The target is an MCR_0457 family protein from Moraxellaceae; the sequence shown may be one domain of it.

Target sequence: MLQVISEMCPPMLNAKQRTNFAKAYNTELQNLMPTISEPKAAVQYLSTQTDYQQILNDTRQWLLSFPKADNQQMCFELAESGMGE

The site is mostly helical. Greasy residues such as Met1, Leu2, Ile5, Leu46 and Trp62 lie beside acidic ones, notably Glu28 and Asp58. The binder is an antibody Fv, with heavy chain HC and light chain LC. Numbering runs sequentially along each chain, so it does not follow a standard antibody scheme.

Starting design, HC then LC: VH: DVQLQESGPSLVKPSQTLSLTCSVTGDLISLLLWSWIRKFPGNRLEYMGYVFLDLLKFYNPSLKSRISITRDTSKNQYYLDLNSVTTEDTATYYCANILLYYWGQGTLVTVSA VL: DIVLTQSPATLSVTPGNSVSLSCRASQSVGNNLHWYQQKSHESPRLLIKYASTLVSGIPSRFSGSGSGTDFTLSINSVETEDFGMYFCQQNRWMSPTFGGGTKLEIK

Co-folded model of the target and the binder:
Amino acid sequence: MLQVISEMCPPMLNAKQRTNFAKAYNTELQNLMPTISEPKAAVQYLSTQTDYQQILNDTRQWLLSFPKADNQQMCFELAESGMGE
Amino acid sequence: DVQLQESGPSLVKPSQTLSLTCSVTGDLISLLLWSWIRKFPGNRLEYMGYVFLDLLKFYNPSLKSRISITRDTSKNQYYLDLNSVTTEDTATYYCANILLYYWGQGTLVTVSA
Amino acid sequence: DIVLTQSPATLSVTPGNSVSLSCRASQSVGNNLHWYQQKSHESPRLLIKYASTLVSGIPSRFSGSGSGTDFTLSINSVETEDFGMYFCQQNRWMSPTFGGGTKLEIK
Repeated sequence: MLQVISEMCPPMLNAKQRTNFAKAYNTELQNLMPTISEPKAAVQYLSTQTDYQQILNDTRQWLLSFPKADNQQMCFELAESGMGE
Repeated sequence: DVQLQESGPSLVKPSQTLSLTCSVTGDLISLLLWSWIRKFPGNRLEYMGYVFLDLLKFYNPSLKSRISITRDTSKNQYYLDLNSVTTEDTATYYCANILLYYWGQGTLVTVSA
Repeated sequence: DIVLTQSPATLSVTPGNSVSLSCRASQSVGNNLHWYQQKSHESPRLLIKYASTLVSGIPSRFSGSGSGTDFTLSINSVETEDFGMYFCQQNRWMSPTFGGGTKLEIK
């Protein structure tokens, strides 16, 4: 989920919103992987695994089935309020 | 390699709050999001809801404000609270990932006076 | 808010025969329609994802078809292990729902 949102949201955001989004994404990634020293590297490695790729592809299809306006609103809210602030 | 286990009381009195815990283990758990489903007597399934970052959420309209789904990522635990239960809330409760690929074994909760 | 209507509610079949189970959506879900099997005392198991994609490890006698509002799960040559409940489930929007289920039982 979080990785698919990190791919989908930036194109919908302005430069200030992208900066805020990137900060919130990194914070939430640390919260989800508290025992991992390099969460981004772990996500990149898992992204190469066949089982994880299938889950990502299905999650991407699911989110893209939403109306574009709903996805835009979700991305705006995540960029403005952070991911669970 | 992903395992889910529901835990909590098997008997709850009417008007009380039903509280369940989903404990998750495995290699992919940090990257998956979890939801709650229940199966009523008579084999009807109901998707109860999910919450991601308080902004991406779904609570089934039949449950309205009675339902709350929360998490503790440091413990890999996900919680269901269902307020003001009635005998109609008697069901087997499952936790599952948001796209329903991984399911727990289920826990039967009976609501009875 | 999307209602999924499954028919028939119960389907009695002799092993070796083939069956088709119907799921109808109250509005289009595209291909975001998934099929689950649940046997007695077991958790649901995903059979078919995105209307027609067979999940790895599921026997090839299972197949799915349809798009939009009308969907079918087919079981070619039913085996005794196939008896149980079958559910359709939609995920098109942020509000997932299940169908009412079809019970597949021995005739």

All structures here are models, and whether a replacement helps, hurts or changes nothing is computed, not measured. Each candidate is compared with the working design, the best so far.

What if HC Leu53 to Pro, Asp54 to Phe and Leu56 to Tyr in CDR-H2 are combined with LC Pro96 to Phe in CDR-L3? Leu53 packs on target Glu28 and Leu78, and Leu56 on target Met1 and Met74. Asp54 and LC Pro96 have no steady contact.

Result: The candidate ranks better and becomes the working design. Phe54 now packs on target Leu2, Ala24, Tyr25, Glu28 and Leu78, and its backbone hydrogen-bonds to Glu28. Pro53 reaches Met1 and Ile5, LC Phe96 packs on Trp62, and Tyr56 makes only light contact. A likely reason is that aromatic Phe54 suits this greasy pocket better than charged Asp, though four replacements arrive together.

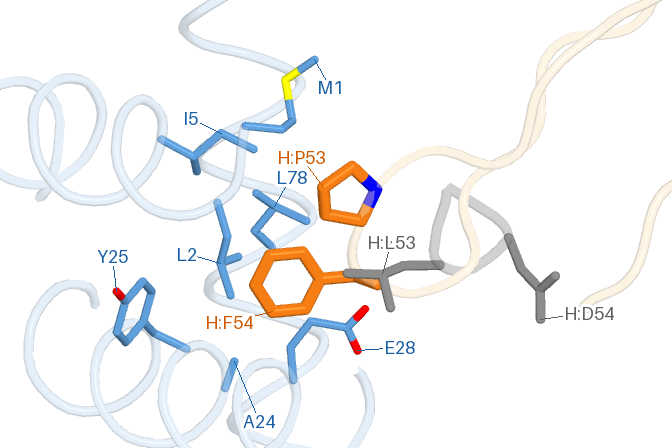
HC Asp54 to Phe and Leu53 to Pro near target Leu2, Ala24, Tyr25 and Glu28, with old side chains gray, new ones orange and target residues blue. Only one of the repeated predictions is pictured each time, with dashes for its possible hydrogen bonds; the description keeps to bonds found in a majority of the models.

Can HC take Leu55 to Lys in CDR-H2 with Leu99 to Phe and Tyr101 to Arg in CDR-H3? Leu55 lightly touches target Glu28. Leu99 packs on target Asp58, Thr59 and Trp62, while Tyr101 packs on and hydrogen-bonds to Asp58.

Result: The modelled interface deteriorates, so the working design stays. Lys55 gains a salt bridge with target Glu85 and Phe99 keeps its predecessor's contacts, but Arg101 holds nothing steadily. Losing the Tyr101 contacts with Asp58 probably costs more than the new salt bridge returns.

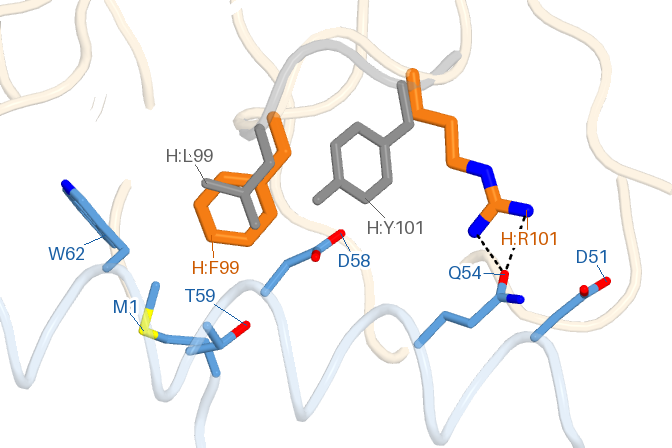
HC Leu99 to Phe and Tyr101 to Arg near target Asp58, Thr59 and Trp62.

Does LC accept Lys49 to Ser in the framework and Asn91 to Trp in CDR-L3? Lys49 forms a salt bridge with target Asp58. Asn91 packs on target Trp62 and hydrogen-bonds to it through its backbone.

Result: This candidate scores below the working design, which is kept. Ser49 still hydrogen-bonds to Asp58, and Trp91 preserves both Trp62 contacts, but LC Asn32 loses its hydrogen bond to target Ser65. One plausible factor is that neutral Ser cannot supply the charge Lys offers Asp58.

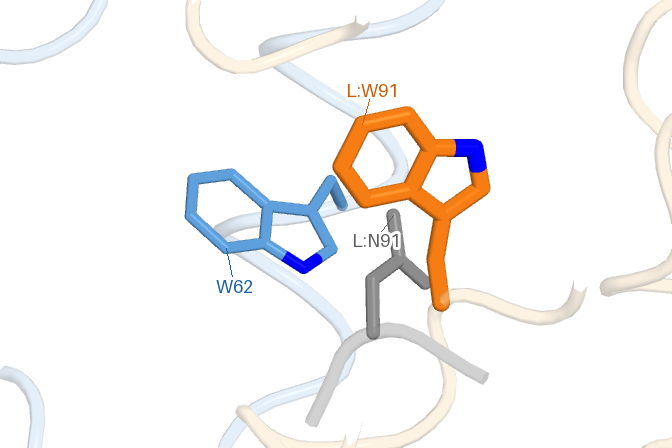
LC Asn91 to Trp beside target Trp62.

What follows from HC Pro53 to Asn in CDR-H2, HC Leu99 to Ala in CDR-H3 and LC Tyr50 to Thr in CDR-L2? Pro53 packs on target Met1 and Ile5, and Leu99 on Asp58, Thr59 and Trp62. The LC Tyr50 side chain hydrogen-bonds to the backbone of target Asp58 and Trp62, and also packs on Asp58 and Gln61.

Result: Computed binding goes down sharply, and the candidate is dropped. The model finds no dependable placement, so new contacts cannot be read. The smaller Ala and Thr probably cover less of the target, but the three effects cannot be separated.

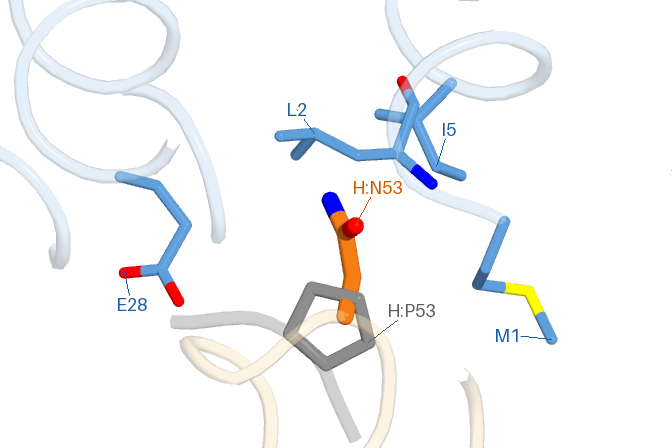
HC Pro53 to Asn near target Met1, Leu2, Ile5 and Glu28.

Could HC Ile98 to Met in CDR-H3 work alongside LC Lys49 to Tyr in the framework? Ile98 packs on target Met1 and Trp62; Lys49 again holds its salt bridge with Asp58.

Result: The pair is computed to be strongly unfavorable, leaving the working design unchanged. Again the predicted pose is unreliable. Tyr lacks the positive charge that pairs with Asp58, which may contribute; the part played by Met98 is unclear.

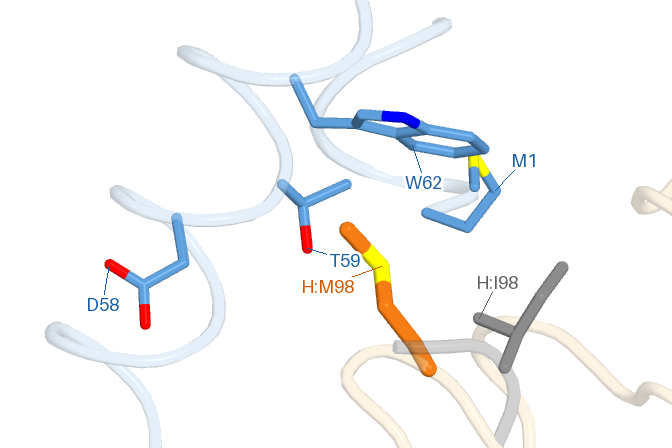
HC Ile98 to Met near target Met1, Asp58, Thr59 and Trp62.

How do two serines fare, HC Leu28 to Ser in CDR-H1 and LC Asn91 to Ser in CDR-L3? Leu28 packs on target Leu46, Asp51 and Tyr52, and Asn91 packs on and hydrogen-bonds to Trp62.

Result: Far worse; the candidate is not carried forward. The model cannot settle on where the binder sits. Small, polar Ser28 probably covers the greasy Leu46 area less well than Leu, although LC position 91 changes too.

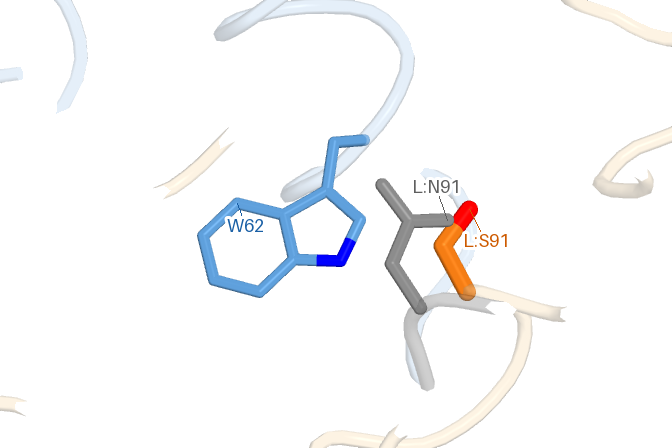
LC Asn91 to Ser beside target Trp62.

What do HC Asp27 to Tyr in CDR-H1, HC Tyr56 to Thr in CDR-H2, and LC Arg92 to Ser and Phe96 to Arg in CDR-L3 do together? Asp27 brushes target Leu46, Tyr56 brushes Glu77 and Leu78, and Arg92 brushes Phe66. Phe96 packs on Trp62.

Result: The candidate ranks far worse, and the working design remains. Tyr27 does gain packing on target Tyr45, Leu46 and Gln49, and Ser92 keeps its light touch. Thr56 and Arg96, however, have no steady contact. Losing the aromatic Phe96 against Trp62 is a likely part of the cost.

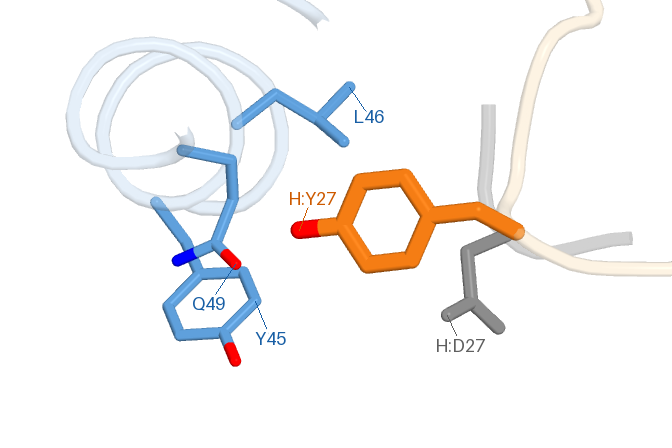
HC Asp27 to Tyr near target Tyr45, Leu46 and Gln49.

Is a charge useful at HC Leu33 to Arg in CDR-H1, paired with HC Tyr50 to Phe in CDR-H2? Leu33 packs on target Met1, and Tyr50 lightly touches Trp62.

Result: It scores below the working design, which stays in place. Arg33 keeps Met1 and adds a salt bridge with target Glu28, while Phe50 loses its steady contact. These contacts do not clearly explain the decline.

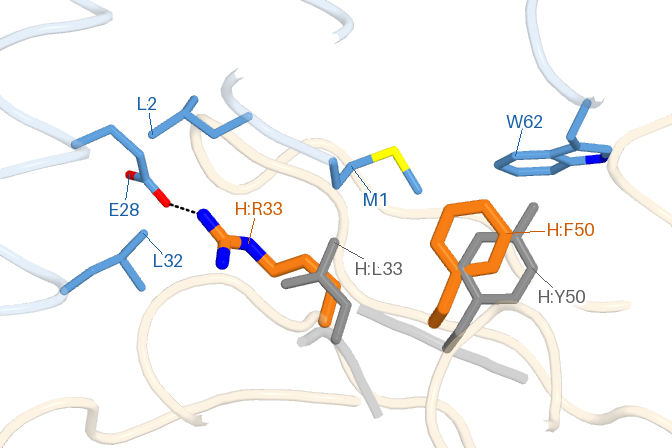
HC Leu33 to Arg and Tyr50 to Phe near target Met1, Glu28 and Trp62.

What if HC Tyr56 to Phe in CDR-H2 and Tyr101 to Asn in CDR-H3 join LC Asn32 to Ala in CDR-L1 and Trp93 to Gln in CDR-L3? Tyr56 lightly touches target Glu77 and Leu78, and Tyr101 packs on and hydrogen-bonds to Asp58. LC Asn32 hydrogen-bonds to Ser65, and Trp93 lightly meets Trp62 and Phe66.

Result: The modelled interface deteriorates badly, and nothing is carried forward. No trustworthy pose emerges. Asn101 is smaller than Tyr and not aromatic, so weaker cover of Asp58 may matter, but the blame cannot be divided among four replacements.

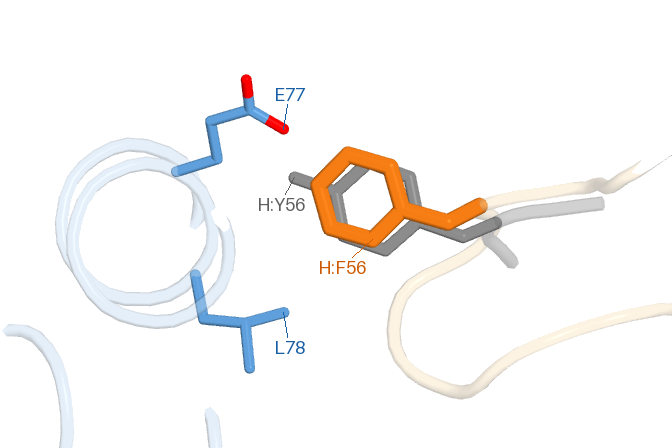
HC Tyr56 to Phe near target Glu77 and Leu78.

Are closer substitutes tolerated: HC Leu31 to Phe in CDR-H1, Tyr56 to Phe in CDR-H2, Tyr101 to Phe in CDR-H3, and LC Tyr50 to His in CDR-L2? Leu31 packs on target Met33, Val43, Leu46 and Tyr52. Tyr56 and Tyr101 have the contacts just described, and LC Tyr50 bonds to the backbone of Asp58 and Trp62.

Result: Computed binding falls steeply, so the working design is retained. The placement is too uncertain to interpret in detail. Phe101 lacks the hydroxyl of Tyr and cannot keep its side-chain hydrogen bond to Asp58, one probable loss among several.

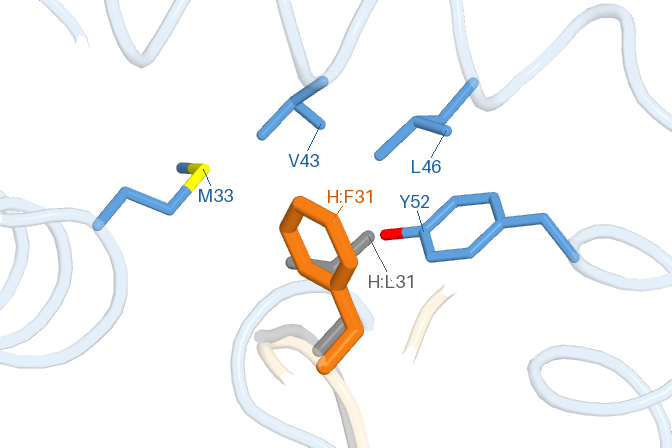
HC Leu31 to Phe near target Met33, Val43, Leu46 and Tyr52.

Can the pocket hold a larger ring, with HC Phe54 to Trp in CDR-H2 and LC Asn31 to Val in CDR-L1? Phe54 packs on target Leu2, Ala24, Tyr25, Glu28 and Leu78; LC Asn31 just touches Gln61.

Result: The score is essentially level, and the working design is kept. Trp54 retains the Phe contacts, adds Ile5, and hydrogen-bonds through its side chain to the backbone of Ala24. Val31 still only touches Gln61. Both rings are large and aromatic, which may explain the similar result.

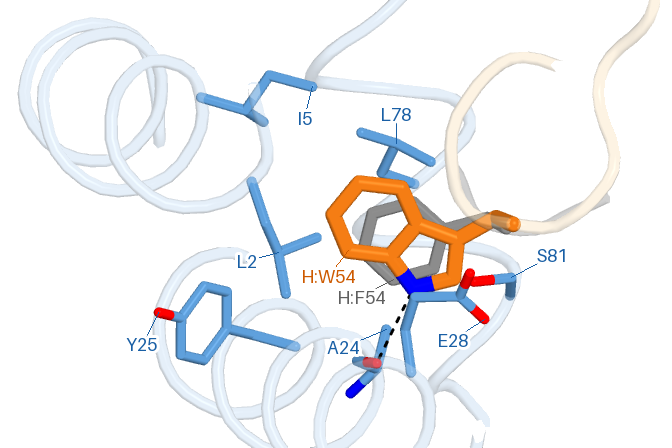
HC Phe54 to Trp near target Leu2, Ile5, Ala24, Tyr25 and Glu28.

What if HC Leu33 to Gly in CDR-H1 removes a side chain while LC Met94 to Arg in CDR-L3 adds a charge? Leu33 packs on target Met1, and Met94 lightly touches Phe66.

Result: The modelled interface improves, and both replacements enter the working design. Gly33 touches nothing steadily, but HC Leu31 gains backbone-to-backbone hydrogen bonds with target Met1 and Leu2. LC Arg94 packs on Phe66. The small Gly may let the loop sit closer, though the two changes are not tested apart.

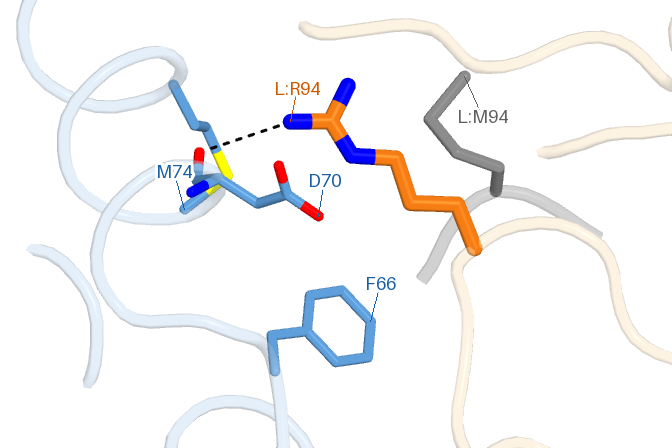
LC Met94 to Arg near target Phe66, Asp70 and Met74.

How does HC respond to Asp27 to Gln in CDR-H1, Pro53 to Tyr in CDR-H2 and Tyr102 to Gly in CDR-H3? Asp27 has no steady contact, Pro53 packs on target Met1, Leu2 and Leu32, and Tyr102 packs on Ile55.

Result: The trio ranks far worse and is set aside. Tyr53 keeps Pro's contacts and adds Glu28, but Gly102 has none, and Leu31 loses its backbone bond with Leu2. Gly has no side chain to cover Ile55, a likely contributor.

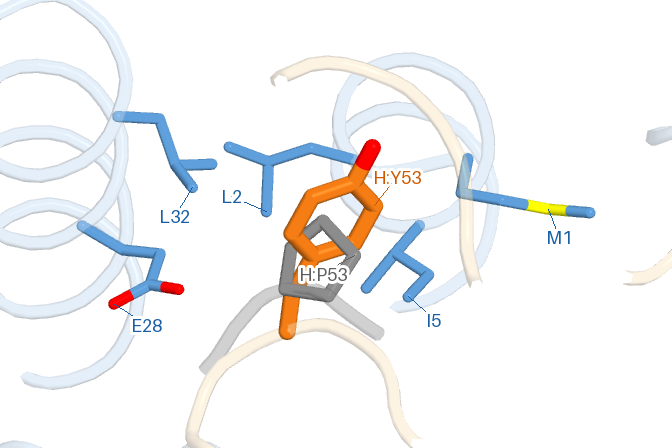
HC Pro53 to Tyr near target Met1, Leu2, Glu28 and Leu32.

Is there room to trim HC Ile98 to Val in CDR-H3 and swap LC Asn32 to Val in CDR-L1? Ile98 packs on target Met1 and Trp62, and LC Asn32 hydrogen-bonds to Ser65.

Result: Computed binding is about even, so the working design does not change. Val98 keeps Trp62 but not Met1, and LC Val32 has no steady contact. Val is still greasy, which probably suits Trp62.

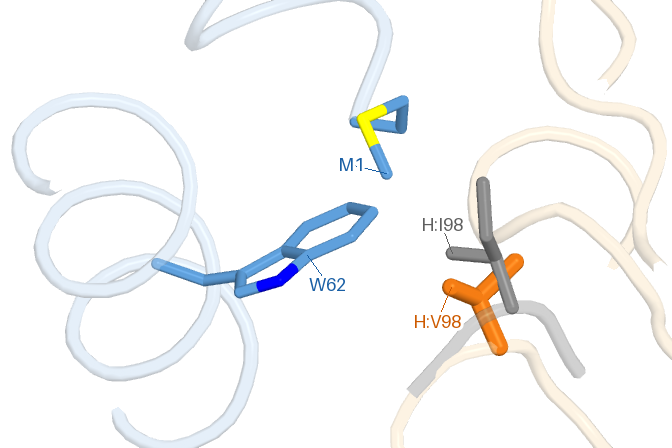
HC Ile98 to Val near target Met1 and Trp62.

What does HC Ile98 to Val do beside a different partner, HC Leu55 to Asn in CDR-H2? Ile98 still packs on target Met1 and Trp62, and Leu55 only brushes Glu28.

Result: The candidate scores above the working design and replaces it. Val98 keeps both contacts, and Asn55 still only brushes Glu28. With so little altered, the contacts do not explain the gain.

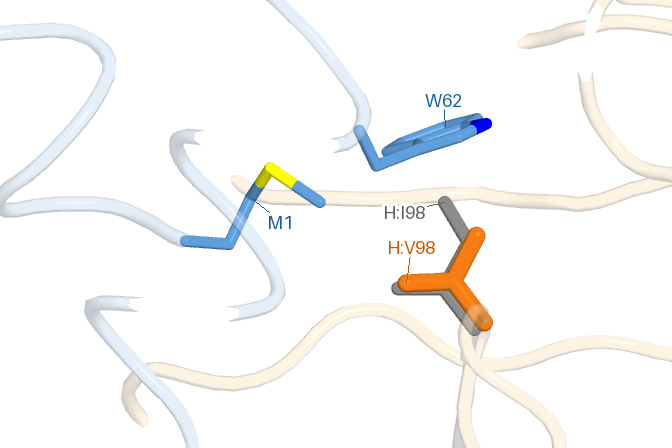
HC Ile98 to Val, paired with Leu55 to Asn, near target Met1 and Trp62.

Can HC be slimmed by Ser30 to Gly in CDR-H1 with Phe52 to Leu and Tyr56 to Phe in CDR-H2? Ser30 packs on target Leu32, Phe52 on Met1, Ile5, Trp62 and Met74, and Tyr56 on Met74 and Leu78.

Result: No real difference is computed, and the working design stands. Gly30 only grazes Leu32, Leu52 keeps just Met1, and Phe56 matches Tyr's contacts. Phe and Tyr share an aromatic ring, so the hydroxyl at position 56 may matter little.

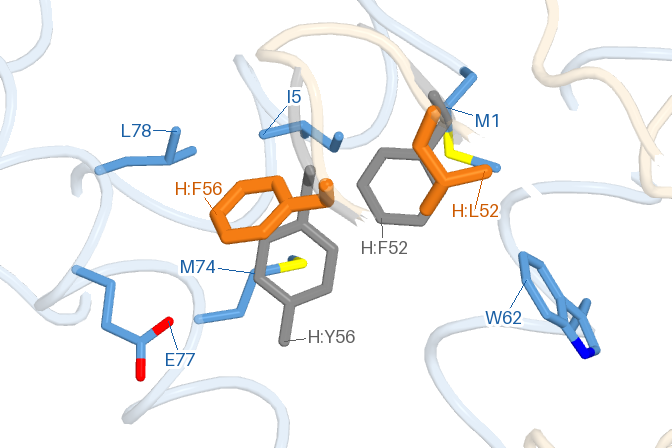
HC Phe52 to Leu and Tyr56 to Phe near target Met1, Ile5, Trp62, Met74 and Leu78.

Would greasier choices help, with HC Leu32 to Phe in CDR-H1, HC Tyr50 to Leu in CDR-H2 and LC Asn91 to Ile in CDR-L3? Leu32 lightly touches target Met1 and Ile55, Tyr50 packs on Trp62, and LC Asn91 packs on Trp62 and bonds to it through its backbone.

Result: The set is computed to be highly unfavorable and goes no further. Phe32 packs on Ile55 and Leu50 keeps Trp62, but LC Ile91 loses the backbone hydrogen bond, and LC Lys49 and Tyr50 stop packing on Asp58. Added greasy contact probably does not repay those losses.

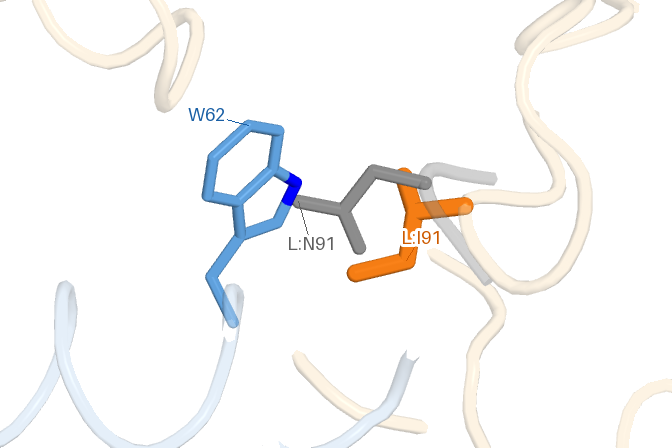
LC Asn91 to Ile beside target Trp62.

What if HC Ile29 to Val and Ser30 to Gly in CDR-H1 accompany Phe52 to Ile in CDR-H2? Ile29 has no steady contact, Ser30 packs on target Leu32, and Phe52 packs on Met1, Ile5, Trp62 and Met74.

Result: The candidate ranks better and becomes the working design. Val29 remains without contact, Gly30 grazes Leu32, and Ile52 keeps only Met1. LC Asn31 gains a hydrogen bond to Gln61. Fewer contacts accompany a better score, so the contacts leave the gain unexplained.

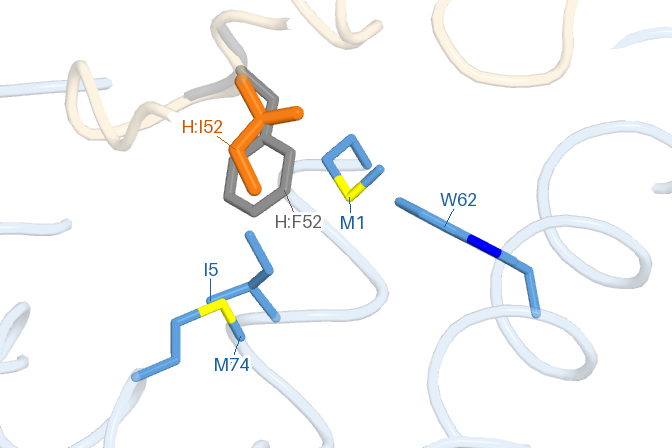
HC Phe52 to Ile near target Met1, Ile5, Trp62 and Met74.

That last candidate is the best overall, ranking far better than the start with a confident predicted interface.

Final design, HC then LC: VH: DVQLQESGPSLVKPSQTLSLTCSVTGDLVGLLGWSWIRKFPGNRLEYMGYVIPFNYKFYNPSLKSRISITRDTSKNQYYLDLNSVTTEDTATYYCANVLLYYWGQGTLVTVSA VL: DIVLTQSPATLSVTPGNSVSLSCRASQSVGNNLHWYQQKSHESPRLLIKYASTLVSGIPSRFSGSGSGTDFTLSINSVETEDFGMYFCQQNRWRSFTFGGGTKLEIK

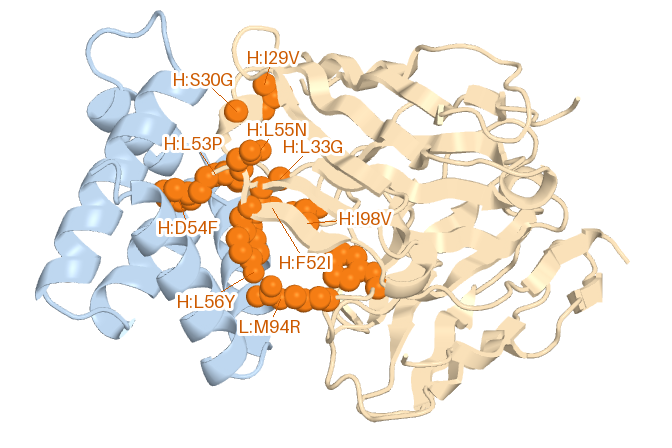
The whole final complex, with the target pale blue, the binder pale orange and side chains that differ from the start as orange spheres.

What does this target want from a binder? The predictions favor a large aromatic at HC 54, where Phe and Trp score alike, in the pocket around Leu2, Ala24, Tyr25 and Leu78. They also favor keeping the polar grip on Asp58: Tyr at HC 101, Lys at LC 49 and Tyr at LC 50. Every substitute tried at these three positions sits in a losing candidate, always with other changes.

Around Trp62, the working choices are Leu at HC 99, Val at HC 98, Asn at LC 91 and Phe at LC 96. Beside Met1, Pro at HC 53 and a modest greasy residue at HC 52 serve well, and Gly at HC 33 arrives with a gain while Arg there arrives with a loss. An aromatic at HC 56 looks sound, with Tyr or Phe both acceptable in the later background.

The predictions advise against shrinking or recharging the Asp58 and Trp62 contacts, and against assuming that a new salt bridge or more packing will pay for a lost anchor. Because replacements were always made in groups, these are leanings to test one at a time.